Designing a nanobody against the KH-like domain of the GTPase Der

How can a nanobody grip a surface that mixes exposed hydrocarbon with long, positively charged side chains? That is the problem posed by the KH-like domain of Der from Novosphingobium aromaticivorans, where the site spans strands, loops and part of a helix. Covering nonpolar groups releases water, but a polar group stripped of water needs a new partner.

Target sequence: KRVPTAALNRWFDDALAANPPPAPGGRRIKLRYITQAKTRPPGFVLFGTRLDQLPESYRRYLINGIRRELGFDAVPIRLTLRSPK

Starting nanobody: QVQLQESGGGLVQAGGSLRLSCAASGRTSSILVMGWFRQAPGKEREFVAAVFWSDGSTYNADSVKGRFTISRDNAKNTVSLQMNSLKPEDTAVYYCAAYALNDSGDDVDDYWGQGTQVTVSS

The two are predicted to dock like this:
């Protein structure tokens, strides 16, 4: 099963609006966009800035949303975070 | 391995236009997304625009929205950045970047071009 990148980002924008990520310190974590890189097992890559500072609870929030709302409920999924620099 | 070669940078007057190109070679079938970042002296590198290989969807930074357009050409191994209505604030080194699955498919590698200078004079 594969979700098109445009559809995935429509879901992602809604997920960010419903639960905005934290902004620790004076510098913001920026969640830019997401894509599905693999199907076996389903693997997703989240792109952004300073993603090393993203709380694990927020990472779980996104994983849970993917599972429930995009139809991956019964399968393990992987979410990889990528930041330049 | 993916190699990236930028072209099209240069000096331009404010209000002018430039078109940057980036040719990808090597293991291009594994590319997920290609795009452009830029870095001005004394500033952090910032995202400019990206295009996804799978469905052609594009994303632009707010600072360039309406002025810059990223596109993937018919050969599908080249991306271009059309930069219109250029401002002195757009002066920076522009880097082409690609993110691709590694051989095992269990991780994502990033690849960067050498950068091309864009200078916008007033």
């Amino acid at each position: 099963k594969r979700v098109p990148t445009a559809a995935l980002n429509r879901w992602f924008d809604d997920a960010l609006a419903a639960n905005p990520p934290p902004a620790p310190g004076g510098r913001r974590i920026k969640l830019r966009y997401i894509t599905q890189a693999k199907t076996r097992p389903p693997g997703f890559v989240l792109f952004g800035t300073r993603l090393d500072q993203l709380p694990e609870s927020y990472r779980r929030y996104l994983i849970n949303g993917i599972r429930r709302e995009l139809g991956f409920d019964a399968v393990p999924i992987r979410l990889t975070l990528r930041s330049p620099k | 391995q993916v190699q990236l070669q930028e072209s099209g940078g240069g000096l331009v007057q404010a209000g002018g236009s430039l078109r940057l190109s980036c040719a990808a070679s090597g293991r291009t079938s594994s590319i997920l997304v290609m795009g452009w970042f830029r870095q001005a002296p004394g500033k952090e590198r910032e995202f400019v625009a990206a295009v996804f290989w799978s469905d052609g969807s594009t994303y632009n930074a707010d600072s360039v929205k309406g002025r810059f357009t990223i596109s993937r050409d018919n050969a599908k191994n080249t991306v271009s950045l059309q930069m219109n209505s250029l401002k002195p604030e757009d002066t920076a080194v522009y880097y082409c970047a690609a993110y691709a699955l590694n051989d095992s498919g269990d991780d994502v590698d990033d690849y960067w071009g050498q950068g091309t200078q864009v200078t916008v004079s007033s």

All structures and outcomes here are model predictions, with no experimental test behind them. Numbering runs sequentially along each chain rather than following an antibody scheme. Replacements are always in the binder, and each design is built on and compared with the current lead, initially the starting nanobody.

What does D55L do in CDR2?

Result: The design is far less likely to bind, by the model. Aspartate hydrogen-bonds to the backbone of target T5 and A6, and with leucine no reliable complex emerges. A hydrocarbon side chain probably leaves those backbone groups without a partner.

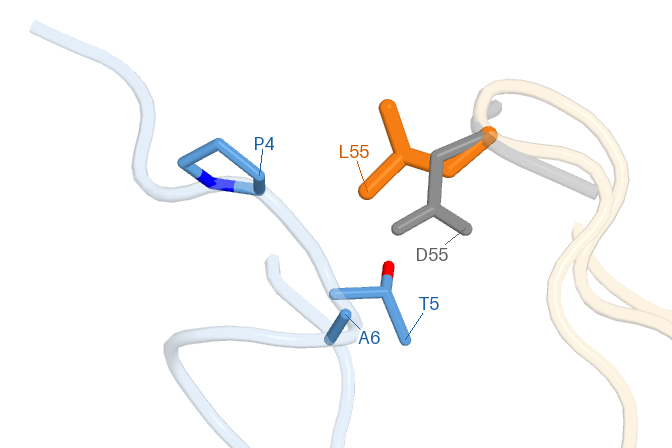
D55L overlaid on the earlier pose near target P4, T5 and A6, with the old side chain gray, the new one orange and target residues blue. The close-ups each come from a single predicted structure, whose polar contacts are dashed; only those that persist from model to model count as bonds in the text.

How does S57W, also in CDR2, fare?

Result: Predicted binding is improved, and this becomes the current lead. Serine only grazes target T5 and A6, whereas tryptophan lies against both and reaches target N9 and Y33. Binder Y59 gives up its contacts with target N9, including a hydrogen bond, and meets target R32. The broad ring plausibly fills space between helix and strand.

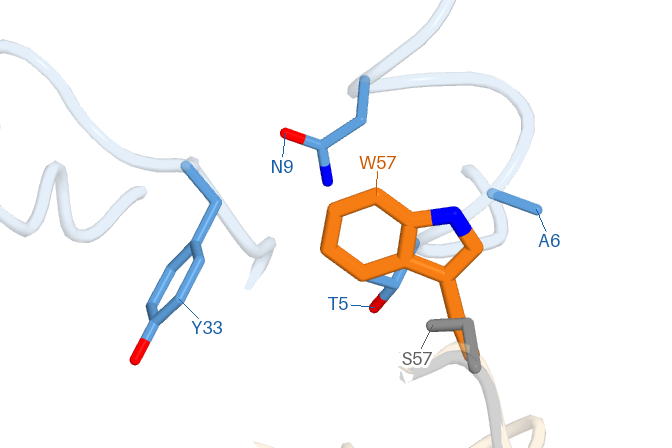
S57W with target T5, A6, N9 and Y33.

What follows from F52P in CDR2?

Result: It is predicted to be neutral and is not kept. Phenylalanine touches target T5, Y33 and T35, but proline retains only T5. Binder V33 now meets target Y33, and hydrogen bonds around target T5 and A6 rearrange, which may offset the loss.

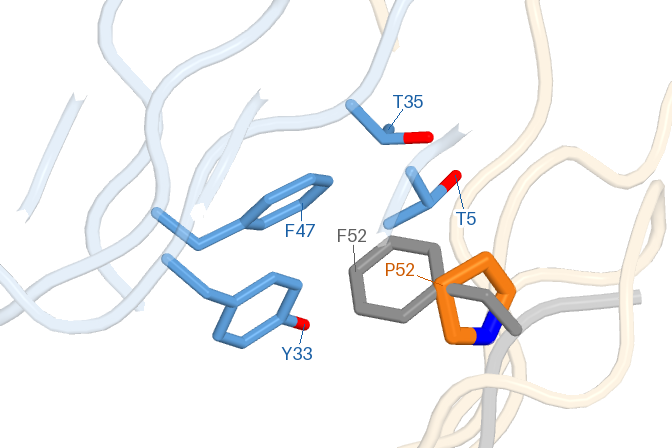
F52P with target T5, Y33, T35 and F47.

What happens with W57V/Y59W/Y99I, spanning CDR2 and CDR3?

Result: Predicted binding is greatly reduced, and the model cannot place the binder with confidence. The original rings cover the target helix, R32, Y33 and F47. Shrinking two while enlarging another may spoil the fit, but no replacement can be singled out.

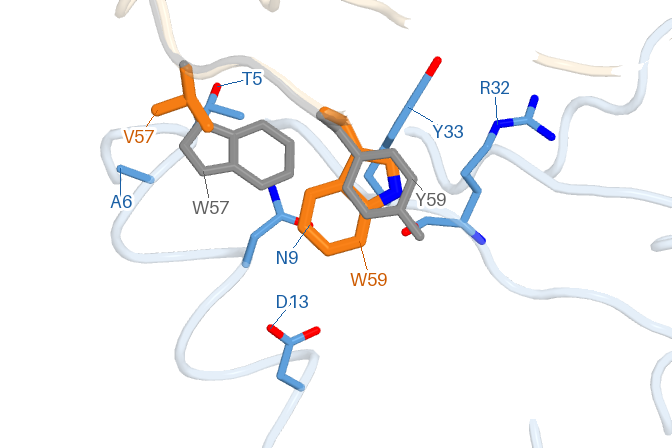
Y59W and W57V overlaid on the earlier pose near target T5, A6, N9, R32 and Y33.

How does Y59P/Y99Q/L101V compare?

Result: It is far inferior by the score, with no dependable binding mode. The original side chains rest against target R32 and Y33, F47, and A37, respectively. The combination removes much nonpolar surface and restricts the CDR2 backbone, either of which could matter.

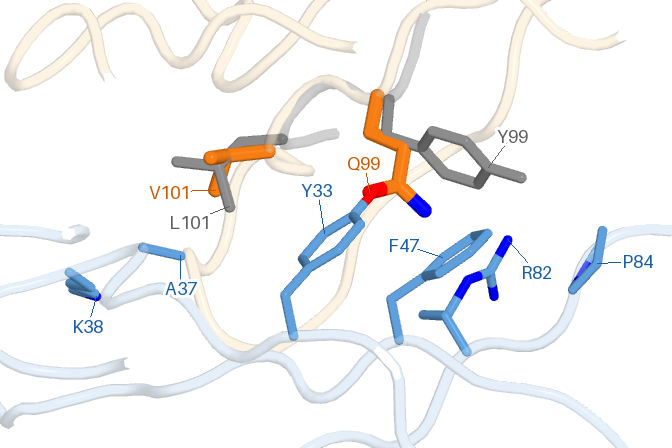
Y99Q and L101V with target Y33, A37, F47 and P84.

What is the effect of Y99F in CDR3?

Result: The replacement is predicted to be beneficial and joins the current lead. Phenylalanine preserves tyrosine's contact with target F47 and adds target P84. Without the hydroxyl, the ring probably settles more easily against these nonpolar neighbours.

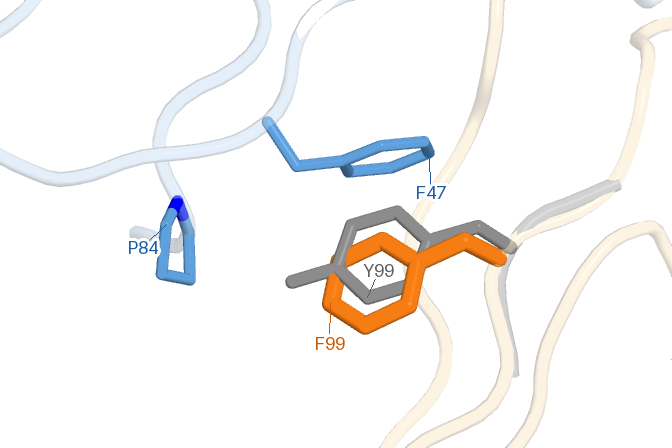
Y99F with target F47 and P84.

What comes of D55G/L101I/D109E?

Result: By the model, this design is much less likely to bind. Glycine loses the hydrogen bonds to the target helix, isoleucine draws back from target A37, and glutamate, like aspartate, only brushes target R82. Hydrogen bonds from binder S54 and G105 also disappear. Losing D55 is a plausible cause, though it is not isolated here.

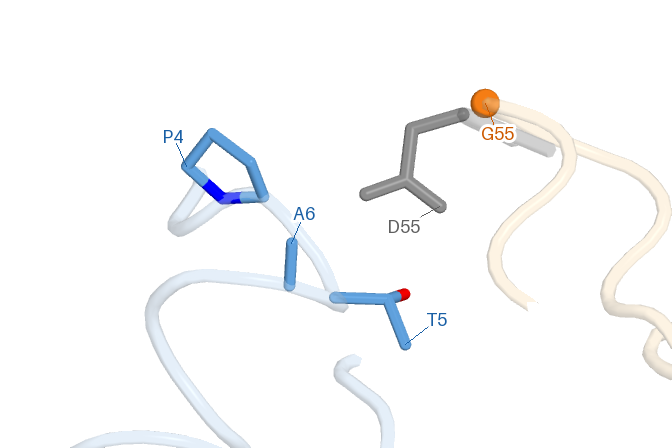
D55G with target P4, T5 and A6.

What about F99I in CDR3?

Result: It is predicted to be strongly deleterious. Isoleucine still touches target F47 but loses P84, and a new salt bridge from binder D107 to target R82 does not compensate. This patch appears to need a flat ring as well as nonpolar character.

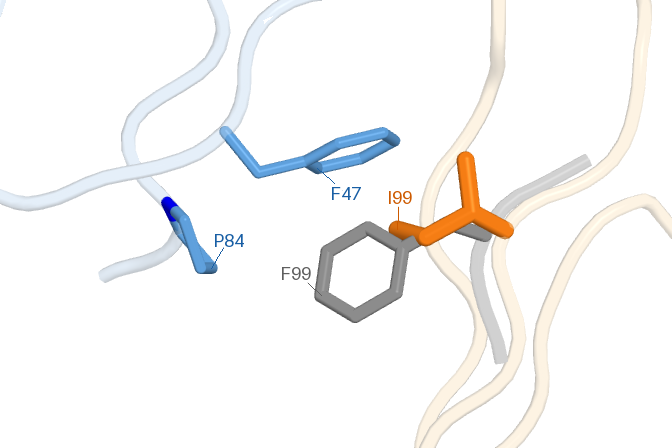
F99I with target F47 and P84.

How does L32F/Y59E/F99W, touching each CDR, perform?

Result: Predicted binding is sharply reduced, and no convincing complex forms. Larger side chains replace those facing target A37 and the F47 and P84 patch, while a charge replaces the ring beside target R32 and Y33. Crowding and lost ring contact are both possible explanations.

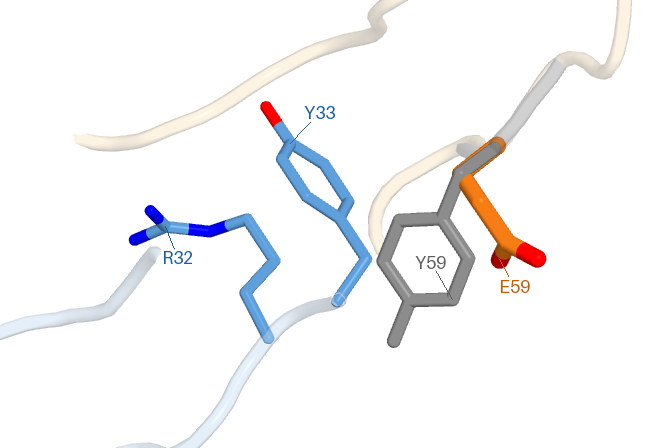
Y59E overlaid on the earlier pose near target R32 and Y33.

What does Y59L do on its own?

Result: The design is far inferior by the score. Leucine keeps target Y33 but no longer reaches R32, and binder A50 and W57 both lose contact with target Y33. Tyrosine seems to support a whole cluster around that ring.

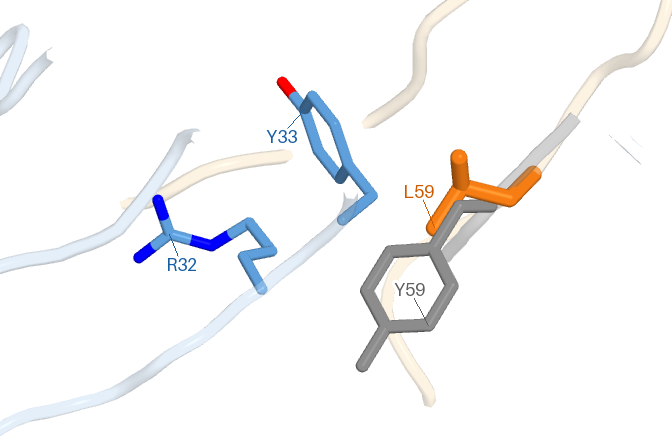
Y59L with target R32 and Y33.

What is the effect of G105D in CDR3?

Result: Predicted binding is essentially unchanged, so glycine stays. The backbone hydrogen bond to target K38 persists, and aspartate adds contact with that lysine without forming a salt bridge. Opposite charges placed near each other bring no automatic gain.

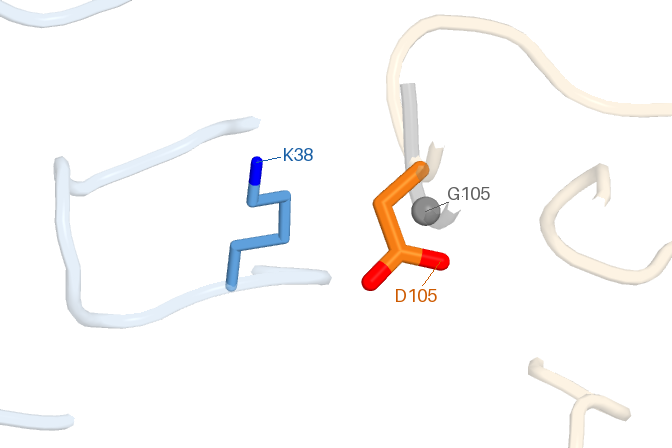
G105D with target K38.

How does W57S/V108I/D109P fare?

Result: The combination is predicted to be severely deleterious. In CDR3, isoleucine keeps valine's contacts with target V45 and R82, and proline skims R82 as aspartate did. Serine surrenders tryptophan's broad coverage of the helix and target Y33, and nearby contacts shift. That reversal probably contributes, although proline may also strain its loop.

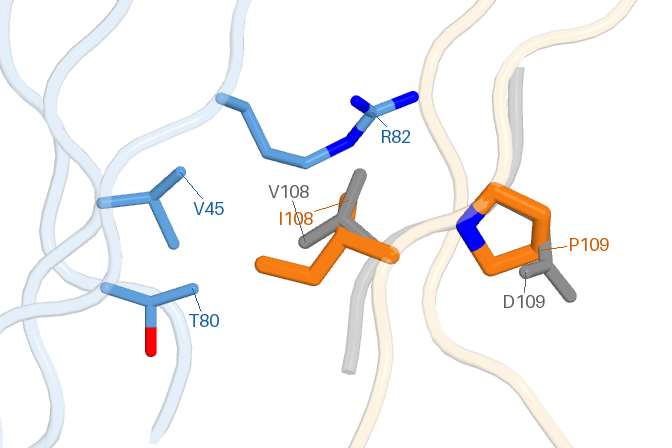
V108I and D109P with target V45, T80 and R82.

What does D55L do now that the lead carries W57 and F99?

Result: Predicted binding is again greatly reduced, with no trustworthy placement. The added packing evidently cannot make up for aspartate's hydrogen bonds to the backbone of target T5 and A6.

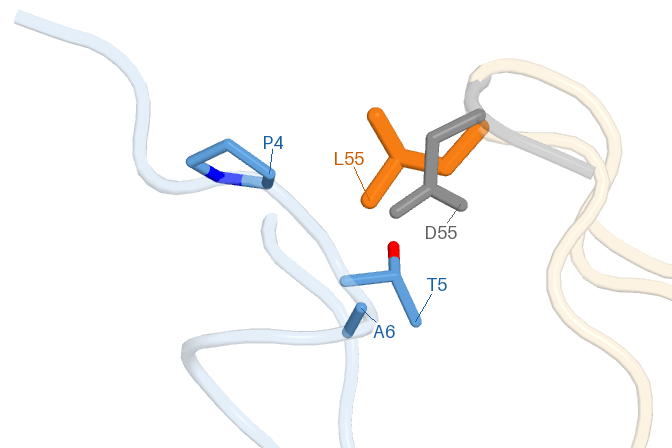
D55L overlaid on the earlier pose near target P4, T5 and A6.

What follows from L32G/S54T/D110N?

Result: The model finds this design far less likely to bind and settles on no clear complex. Glycine removes the CDR1 side chain against target A37, threonine alters a hydrogen-bond partner of target T5, and asparagine removes the charge paired with target R82. Their shares cannot be separated.

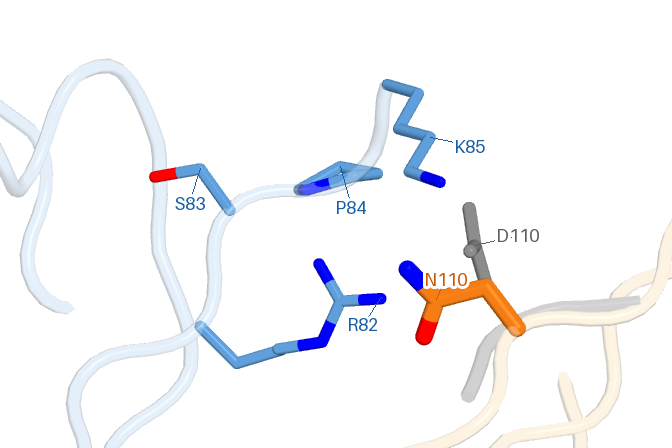
D110N overlaid on the earlier pose near target R82, P84 and K85.

What happens with F52I/S54D/D103E?

Result: It is superior by the score, and all three replacements enter the current lead. Isoleucine preserves the contacts with target T5, Y33 and T35. D54 trades serine's hydrogen bond to target T5 for a salt bridge with target R2, while CDR3 position 103 has no lasting contact before or after. Binder D55 loses its bond to the target A6 backbone but gains another to T5, and binder W112 reaches target K85. The salt bridge is an attractive explanation, but no variant isolates it.

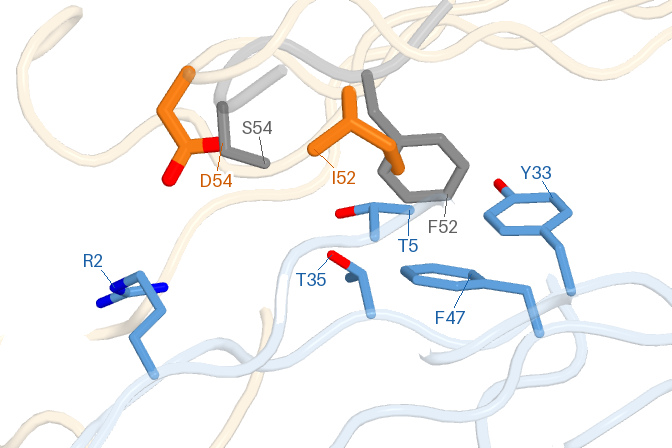
F52I and S54D with target R2, T5, Y33 and T35.

How does D55R compare?

Result: Predicted binding is heavily reduced. Aspartate's hydrogen bonds to target T5 vanish, and arginine makes only glancing contact with T5 and R2. It cannot accept those bonds and may be repelled by the target arginine.

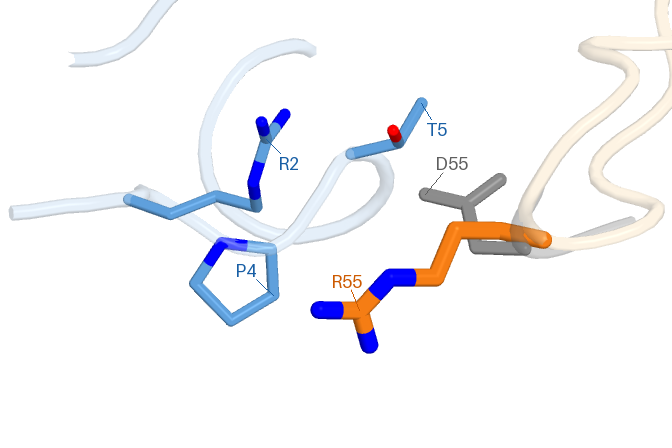
D55R with target R2, P4 and T5.

What about G105Y?

Result: The replacement is predicted to be roughly neutral and is left out. Tyrosine leans against target K38, while the backbone hydrogen bond to it is lost. The two effects may cancel.

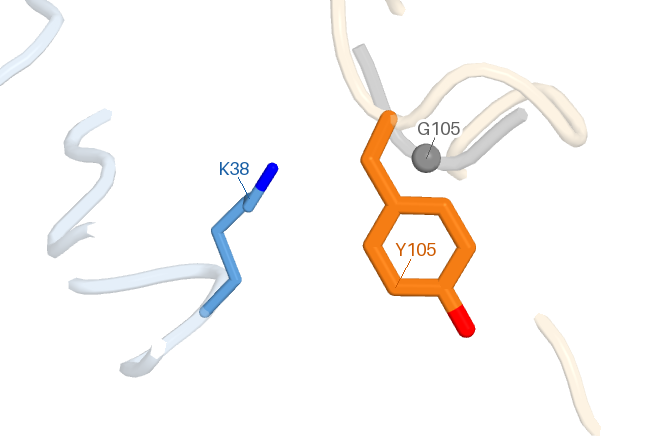
G105Y with target K38.

What is the effect of D55Q?

Result: This design is markedly inferior by the score. Glutamine keeps a hydrogen bond to the backbone of target T5 but loses the bond to its side chain, and binder D54 loses its salt bridge with target R2. Polarity alone seems insufficient, so aspartate's short reach and charge probably matter.

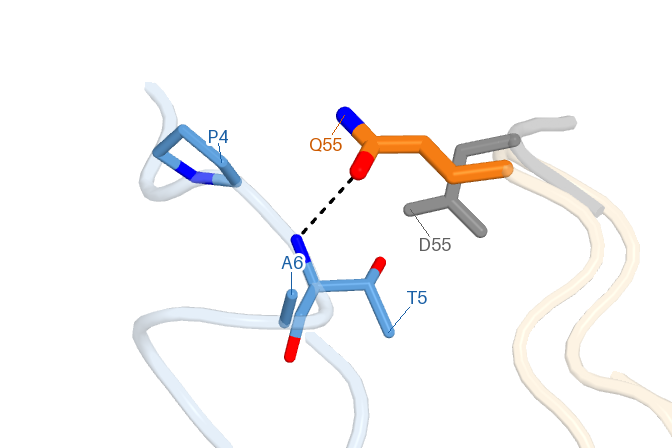
D55Q with target P4, T5 and A6.

What does A50F do in CDR2?

Result: It is predicted to be highly deleterious. Phenylalanine keeps alanine's contact with target Y33 and adds target F47, but the binder's own framework F47 loses target Y33. The extra bulk apparently displaces a useful neighbour.

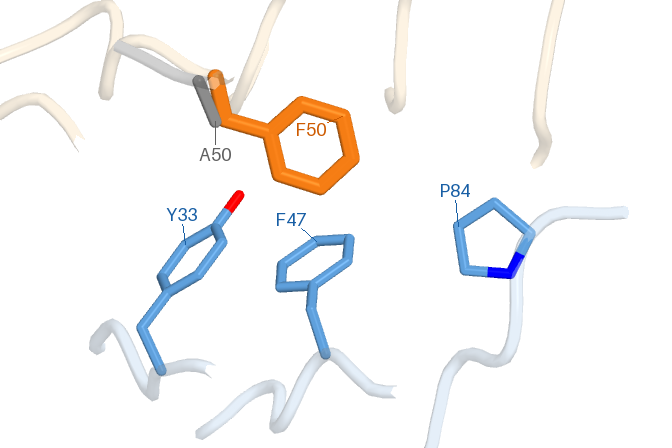
A50F with target Y33, F47 and P84.

The best design overall carries F52I/S54D/S57W/Y99F/D103E. It has a confidently modelled interface and is far more likely to bind than the starting nanobody, by the model.

Final nanobody: QVQLQESGGGLVQAGGSLRLSCAASGRTSSILVMGWFRQAPGKEREFVAAVIWDDGWTYNADSVKGRFTISRDNAKNTVSLQMNSLKPEDTAVYYCAAFALNESGDDVDDYWGQGTQVTVSS

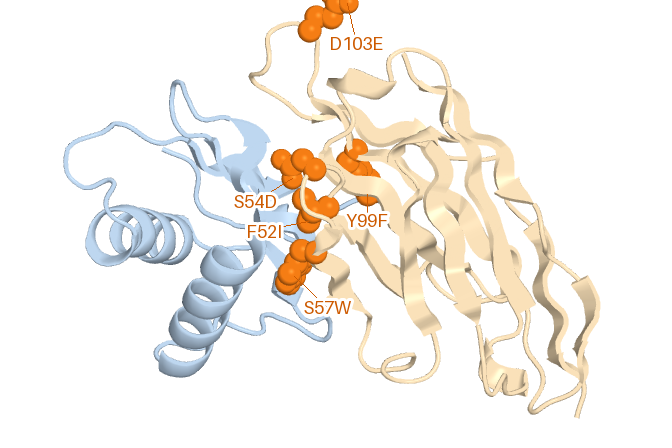
The final complex, with the target pale blue, the binder pale orange and side chains that differ from the start as orange spheres.

What, then, does this target want? The predictions favor aspartate at binder position 55, hydrogen-bonded to target T5, and well-fitted aromatic rings: W57 across the helix and target Y33, Y59 against target R32 and Y33, and F99 against target F47 and P84. Binder position 50 is best kept small, while 52 and 105 tolerate varied side chains.

The favored design also pairs binder D54, E44 and D110 with target R2, R50 and R82, respectively, and sets binder L32, L101 and V108 against the strands, though none of these is tested alone. The predictions argue against nonpolar, longer or positive side chains at binder position 55, aliphatic substitutes for the rings at 59 and 99, and bulk at 50.